User: What stands out on this target is a tryptophan on a strand, with charged residues of both signs around it. The target is a thioesterase domain-containing protein from Alphaproteobacteria. The binder is a nanobody, which reaches it through three variable loops, CDR1 to CDR3, and part of its framework.
Target sequence: MSNSLPPFDPSEAAKFFFKHGHSGWLGLRYSAHADNWVELELPWREDLLGEPERAVLASGPIVSLMDMASGMSIWQAKGTFTPIATLDLRVDYQRPARERSAVWGRVECYRTTRSAAFVRGIAHDGDLDDPVAHVAGVFMTIDRDPRQGKVPAGQDAEGSQPGTGDA
Starting binder sequence: QVQLVESGGGLVRPGGSLRLSCAASGSTSSIKAMGWYRQAPGKQRELVARIFKSGSTDYADSVKGRFTISRDNAKNAVYLQMNSLKPEDTAVYYCNAHTDDEPPDLYWGQGTQVTVSS
How does the starting design meet that tryptophan?

Advisor: It is the target's Trp104, and the binder's Lys32 (CDR1), Phe52 (CDR2) and His98 (CDR3) all pack against it. Numbering is sequential along each chain. The structures and binding effects here are plausible, but all are computed and none is measured. Each trial alters the running best, and its substitutions are carried forward only if predicted binding improves.

User: Trial 1 puts valine in place of Phe52 and phenylalanine in place of Leu106, in CDR3. For this variant, which way does predicted binding move?

Advisor: Downward, by a large margin, so the starting design remains the running best. Phe52 packs on the target's Trp104, His124, Gly126 and Leu128, while Leu106 packs on its Tyr30. The variant has no dependable modelled placement. Valine offers less surface and no aromatic ring, which may matter, but the two changes can't be separated.

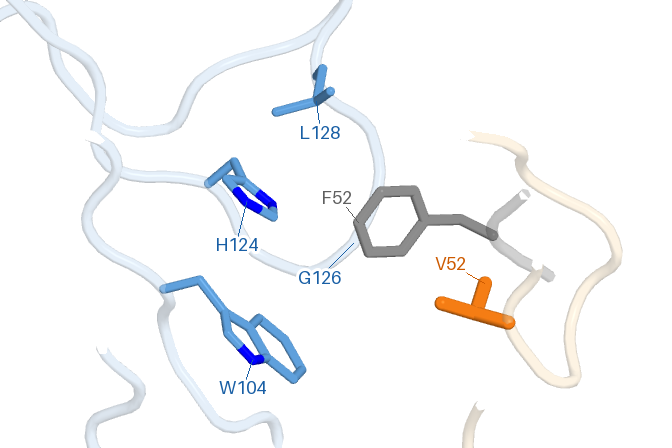
Valine in place of Phe52, with the old side chain gray, the new one orange, and the target's Trp104, His124, Gly126 and Leu128 blue. Here and below, any dashes link polar atoms that lie close in one sampled model; some don't hold up in repeat predictions, and the text doesn't count them.

User: Trial 2 combines glycine in place of Phe52 with tyrosine in place of Asp58, also in CDR2. Do you think that pushes the predicted affinity up or down?

Advisor: Down, and far down; neither change is kept. Asp58 forms a salt bridge with the target's Arg106 and packs on Leu128. Glycine removes the whole side chain at 52, and tyrosine removes the negative charge at 58. Either loss could plausibly hurt, and again the model finds no reliable pose.

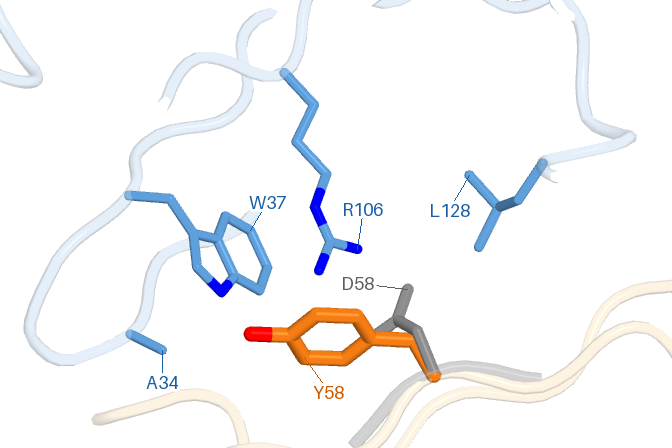
Tyrosine in place of Asp58, laid onto the earlier design's pose, near the target's Ala34, Trp37, Arg106 and Leu128.

User: Trial 3 is a single substitution, glutamate in place of Arg50 in CDR2. Would you expect it to destabilise the complex?

Advisor: Yes, the complex is predicted to be strongly destabilised, and Arg50 stays. That arginine pairs with the target's Glu39 and hydrogen-bonds to Ser31, although it also lies near the like-charged Arg106. Glutamate would set negative against negative at Glu39, the likely reason that no trustworthy pose emerges.

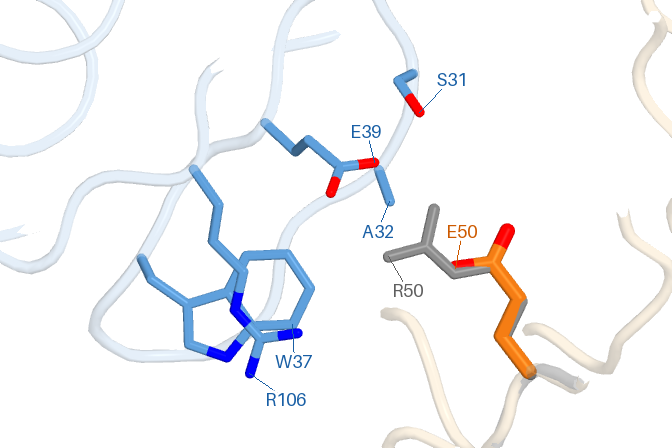
Glutamate in place of Arg50, laid onto the earlier design's pose, near the target's Ser31, Ala32, Trp37, Glu39 and Arg106.

User: Trial 4 introduces tyrosine in place of Pro104 in CDR3. What happens to predicted binding?

Advisor: It increases, and Tyr104 joins the running best. Pro104 packs on the target's Glu41 and Pro43, yet Tyr104 holds no lasting contact of its own. The visible gains are at its neighbours: the binder's Glu102 and Asp105 both form salt bridges with the target's Arg29. Those opposite charges may account for the gain, even with Asp105 near the like-charged Glu41.

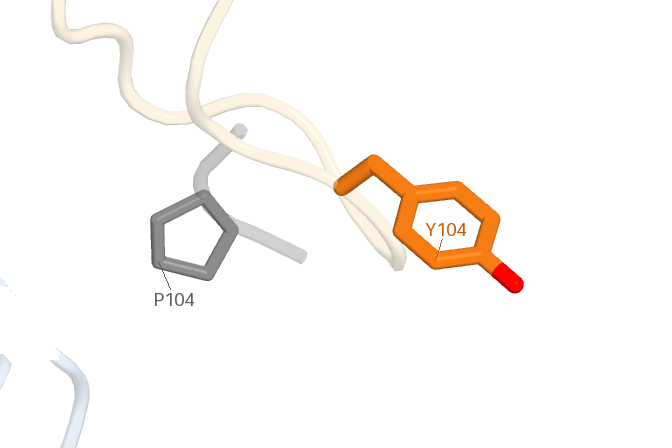
Tyrosine in place of Pro104, with the old binder laid onto the new pose and no target residue close enough to be drawn.

User: Trial 5 pairs lysine in place of Ser56, in CDR2, with asparagine in place of Thr99, in CDR3. I'm tempted to drop it from the panel. Would that mean missing a better binder?

Advisor: No, drop it; predicted binding declines, so both old residues stay. Ser56 hydrogen-bonds to the backbone of the target's Leu128. Lys56 instead gains a salt bridge with Asp127, while residue 99 only grazes Arg29 before and after. Elsewhere, Ser54 loses its bond to Gly126, His98 its bond to Glu41, and Glu102 its salt bridge with Arg29. One new charge pair probably doesn't repay those losses.

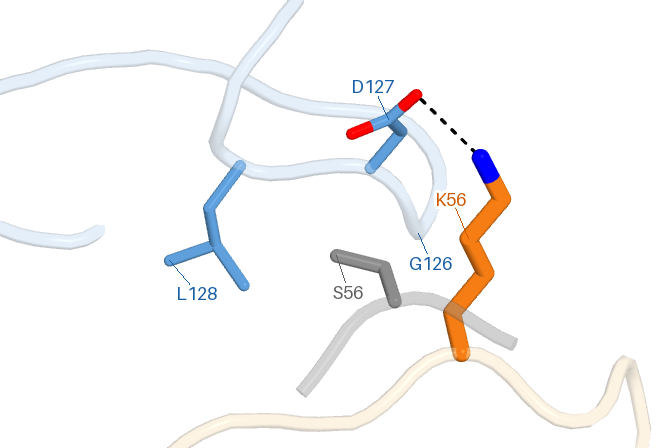
Lysine in place of Ser56, near the target's Gly126, Asp127 and Leu128.

User: Trial 6 makes three substitutions: tyrosine in place of Lys32, asparagine in place of Arg50 and valine in place of Leu106. Would they strengthen how the binder grips the target?

Advisor: No, they are predicted to weaken the grip severely, and none is kept. Lys32 pairs with the target's Glu41 and packs on Trp104, though it sits near the like-charged Arg29. Tyrosine and asparagine both give up a positive charge that faces a glutamate, a plausible cause. With no dependable pose, the blame can't be divided among the three.

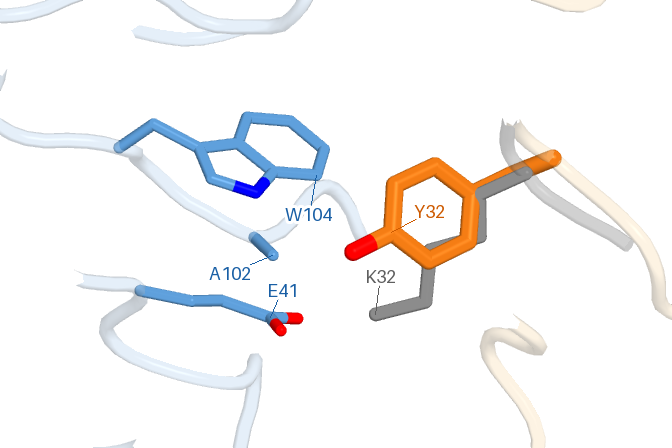
Tyrosine in place of Lys32, laid onto the earlier design's pose, near the target's Glu41, Ala102 and Trp104.

User: Trial 7 puts asparagine in place of Lys32, proline in place of Tyr104 and isoleucine in place of Leu106. Which direction does predicted binding take?

Advisor: Upward, and all three are carried forward. Asn32 keeps a hydrogen bond to the target's Glu41 and the packing on Trp104, without placing a positive charge near Arg29, which may help. Pro104 packs on Pro43, and Ile106 packs on Arg29 where Leu106 packed on Tyr30. The binder also shifts, and its framework residues Arg45 and Leu47 lose backbone bonds to His33. The contacts don't fully explain the gain or show which change matters.

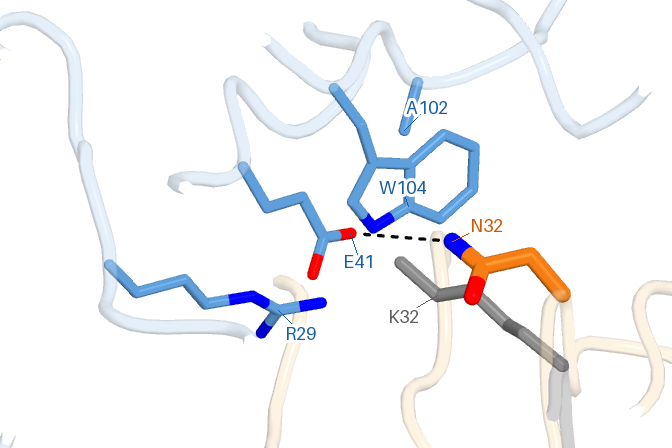
Asparagine in place of Lys32, near the target's Arg29, Glu41, Ala102 and Trp104.

User: Trial 8 is tyrosine in place of His98, in CDR3. Does that push the predicted affinity up or down?

Advisor: Down, by a large margin, so His98 remains. His98 hydrogen-bonds to the target's Glu41. Tyr98 makes only glancing contact with Glu41, Arg29 and Trp104. As this is a lone substitution, the predicted drop belongs to it, and the bulkier side chain probably fits poorly here.

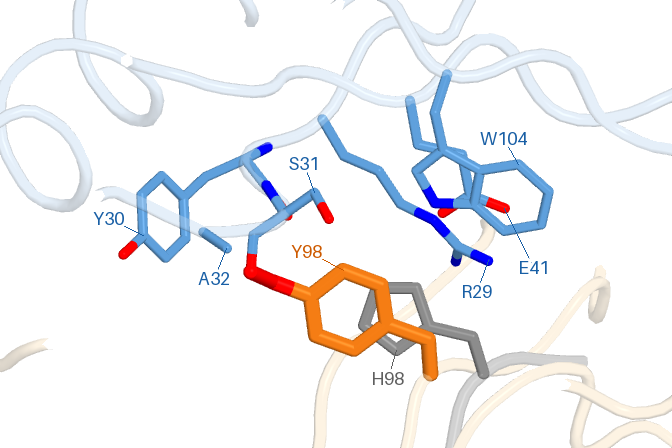
Tyrosine in place of His98, near the target's Arg29, Tyr30, Ser31, Ala32, Glu41 and Trp104.

User: Trial 9 combines threonine in place of Met34, in CDR1, with histidine in place of Ser54, in CDR2. Would you expect this to destabilise the complex?

Advisor: No, the complex is predicted to be more stable, and both enter the running best. Residue 34 has no lasting target contact in either form. Ser54 hydrogen-bonds to the backbone of the target's Gly126; His54 gives that up and packs on Arg98 and Gly126. The larger, aromatic side chain may cover more of the target, but Thr34 could contribute indirectly.

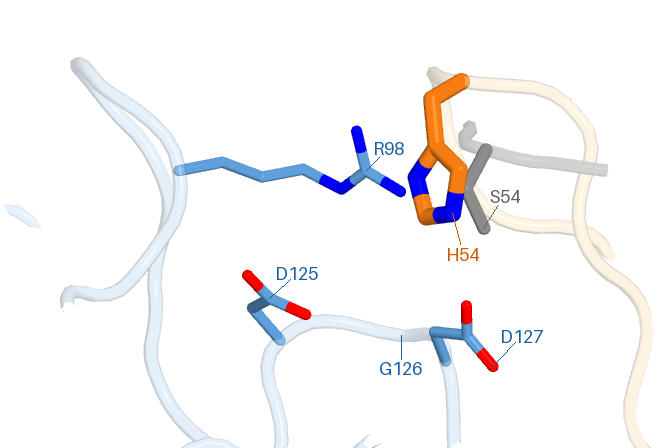
Histidine in place of Ser54, near the target's Arg98, Asp125, Gly126 and Asp127.

User: Trial 10 changes CDR2 three times: phenylalanine in place of Arg50, aspartate in place of Ser56 and glycine in place of Asp58. What happens to predicted binding?

Advisor: It decreases greatly, and all three are discarded. Arg50 still pairs with the target's Glu39, and Asp58 with Arg106, while Ser56 just brushes Gly126. Phenylalanine and glycine remove both charge pairs at once, which likely hurts. No firm pose survives to show what Asp56 does.

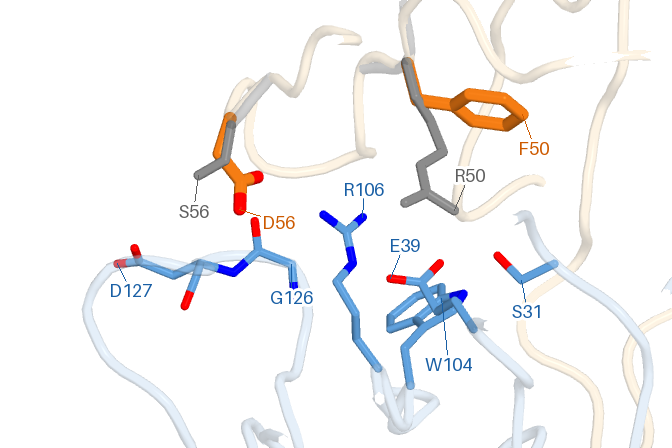
Phenylalanine in place of Arg50 and aspartate in place of Ser56, laid onto the earlier design's pose, near the target's Ser31, Glu39, Trp104, Arg106, Gly126 and Asp127.

User: Trial 11 places serine at two positions, in place of Asn32 and of His54. If I drop it, do I miss a better binder?

Advisor: No, drop it; predicted binding is worse, and Asn32 and His54 stay. Ser32 has only faint contact with the target's Glu41 and Trp104. Ser54 regains the hydrogen bond to Gly126's backbone but loses the packing on Arg98. Phe52 newly packs on Leu128, evidently not enough to compensate. Serine is smaller than either residue it replaces, so lost surface is a reasonable suspect.

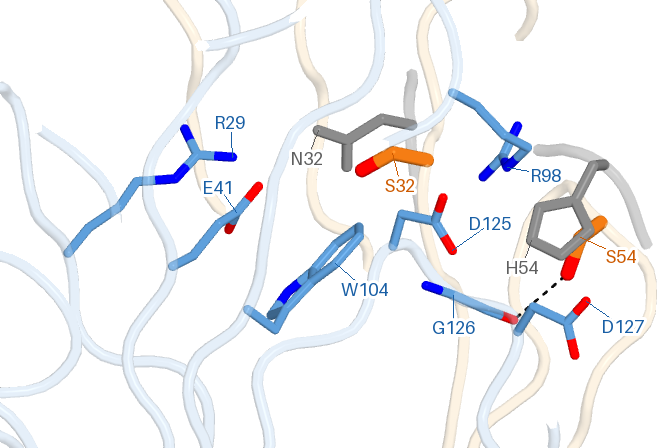
Serine in place of Asn32 and of His54, near the target's Arg29, Glu41, Arg98, Trp104, Asp125, Gly126 and Asp127.

User: Trial 12 joins leucine in place of Phe52 with asparagine in place of Thr99. Would this strengthen the predicted grip?

Advisor: No, it weakens it drastically, and neither is kept. Phe52 packs on the target's Trp104 and Gly126, and Thr99 hydrogen-bonds to Arg29 through its own backbone. Leucine is greasy but not aromatic, which may be what it lacks beside Trp104. The model settles on no pose, so asparagine's share is unknown.

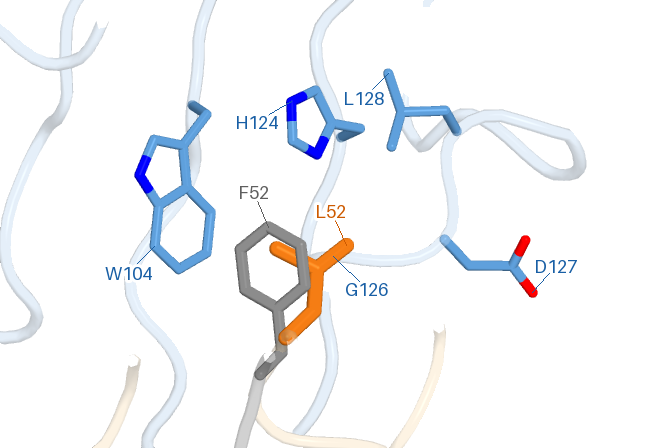
Leucine in place of Phe52, laid onto the earlier design's pose, near the target's Trp104, His124, Gly126, Asp127 and Leu128.

User: Trial 13 pairs tyrosine in place of Asn32 with serine in place of His54. Which way does predicted binding go?

Advisor: Downward, by a wide margin, so the running best is unchanged. Tyr32 packs on the target's Trp104 and hydrogen-bonds to both it and Glu41, so its own contacts don't explain the result. Phe52, however, loses its packing on Trp104, and bulky Tyr32 may be disturbing it. Trial 11 shares the serine at 54 and falls less far, so at 32 serine is predicted to be less harmful than tyrosine.

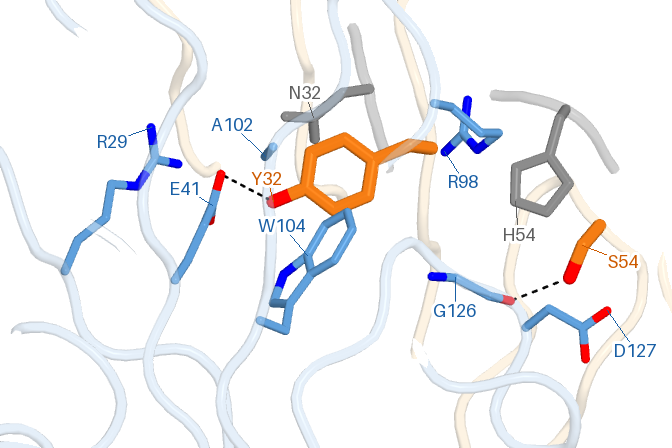
Tyrosine in place of Asn32 and serine in place of His54, near the target's Arg29, Glu41, Arg98, Ala102, Trp104, Gly126 and Asp127.

User: Trial 14 sets serine in place of His54 and isoleucine in place of Thr99. Up or down for the predicted affinity?

Advisor: Down, and steeply; both are rejected. Ser54 again swaps packing on the target's Arg98 for a bond to Gly126's backbone. Ile99 loses the backbone hydrogen bond to Arg29, and Asn32 loses its bond to Glu41. Fewer polar contacts may explain the drop, but the two changes remain entangled.

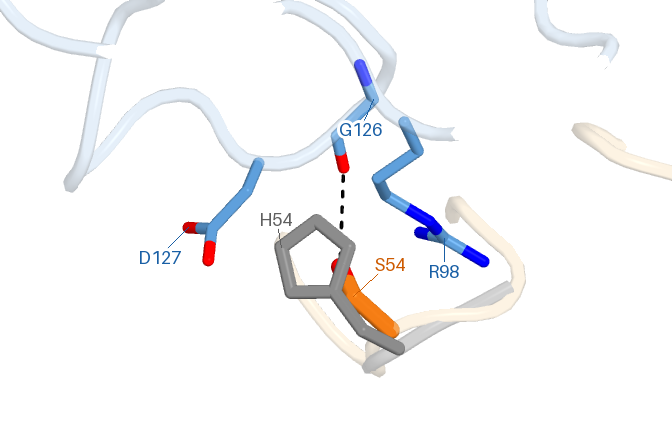
Serine in place of His54, with the old binder laid onto the new pose, near the target's Arg98, Gly126 and Asp127.

User: Trial 15 introduces tyrosine in place of Ser56 and isoleucine in place of Pro104. Would you expect it to destabilise the complex?

Advisor: No, it is predicted to stabilise it, and both are carried forward. Tyr56 hydrogen-bonds to the target's Arg98 and packs on Gly126 and Asp127, where Ser56 barely reached Gly126. Ile104 packs on Arg45 as well as Pro43. The added contact surface probably helps, though neither change can claim the gain alone.

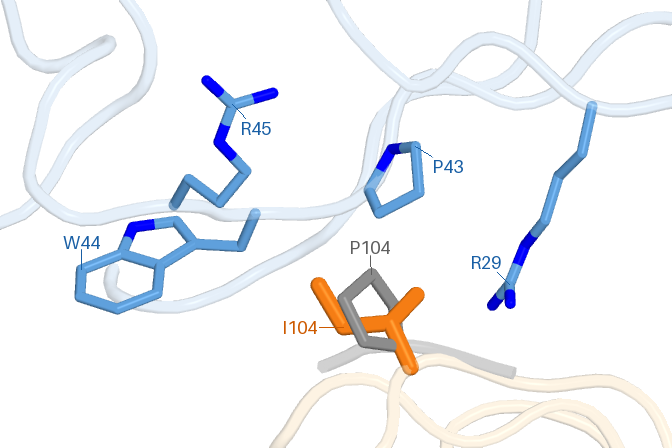
Isoleucine in place of Pro104, near the target's Arg29, Pro43, Trp44 and Arg45.

User: Which design is the overall best?

Advisor: The one from trial 15, with binding predicted to be far stronger than the start's and a confidently modelled interface. It carries Asn32, Thr34, His54, Tyr56, Ile104 and Ile106.
Final binder sequence: QVQLVESGGGLVRPGGSLRLSCAASGSTSSINATGWYRQAPGKQRELVARIFKHGYTDYADSVKGRFTISRDNAKNAVYLQMNSLKPEDTAVYYCNAHTDDEPIDIYWGQGTQVTVSS

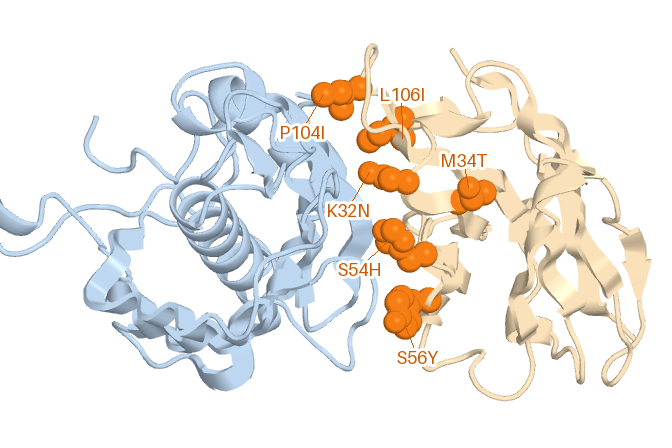
The whole final complex, with the target pale blue, the binder pale orange, and the side chains that differ from the start as orange spheres.

User: So what does this target want from a binder?

Advisor: The predictions favor an aromatic phenylalanine at 52, against the target's Trp104; valine, glycine and leucine all appear in variants that fare far worse, though always with a partner. They favor a positive charge at 50, facing Glu39: glutamate alone is very damaging, and asparagine and phenylalanine sit in failed combinations. Asp58, opposite Arg106, looks worth keeping, on less separable evidence.

Near Glu41, they favor His98, since tyrosine alone costs a great deal. At 32, a compact polar asparagine looks best. Tyrosine is the one to avoid, even when it keeps the contacts with Glu41 and Trp104.

Around Arg98 and Gly126, they lean towards broad side chains that can also be polar: histidine at 54 and tyrosine at 56. Serine at 54, and lysine or aspartate at 56, occur only in losing combinations once those positions are being altered. Thr99 is best left alone, with the same caution.

Position 104 is more forgiving: tyrosine improves on proline by itself, and proline and isoleucine each arrive in improved combinations. At 106, isoleucine is the favored greasy residue, while phenylalanine and valine appear only in failures that other changes may have caused.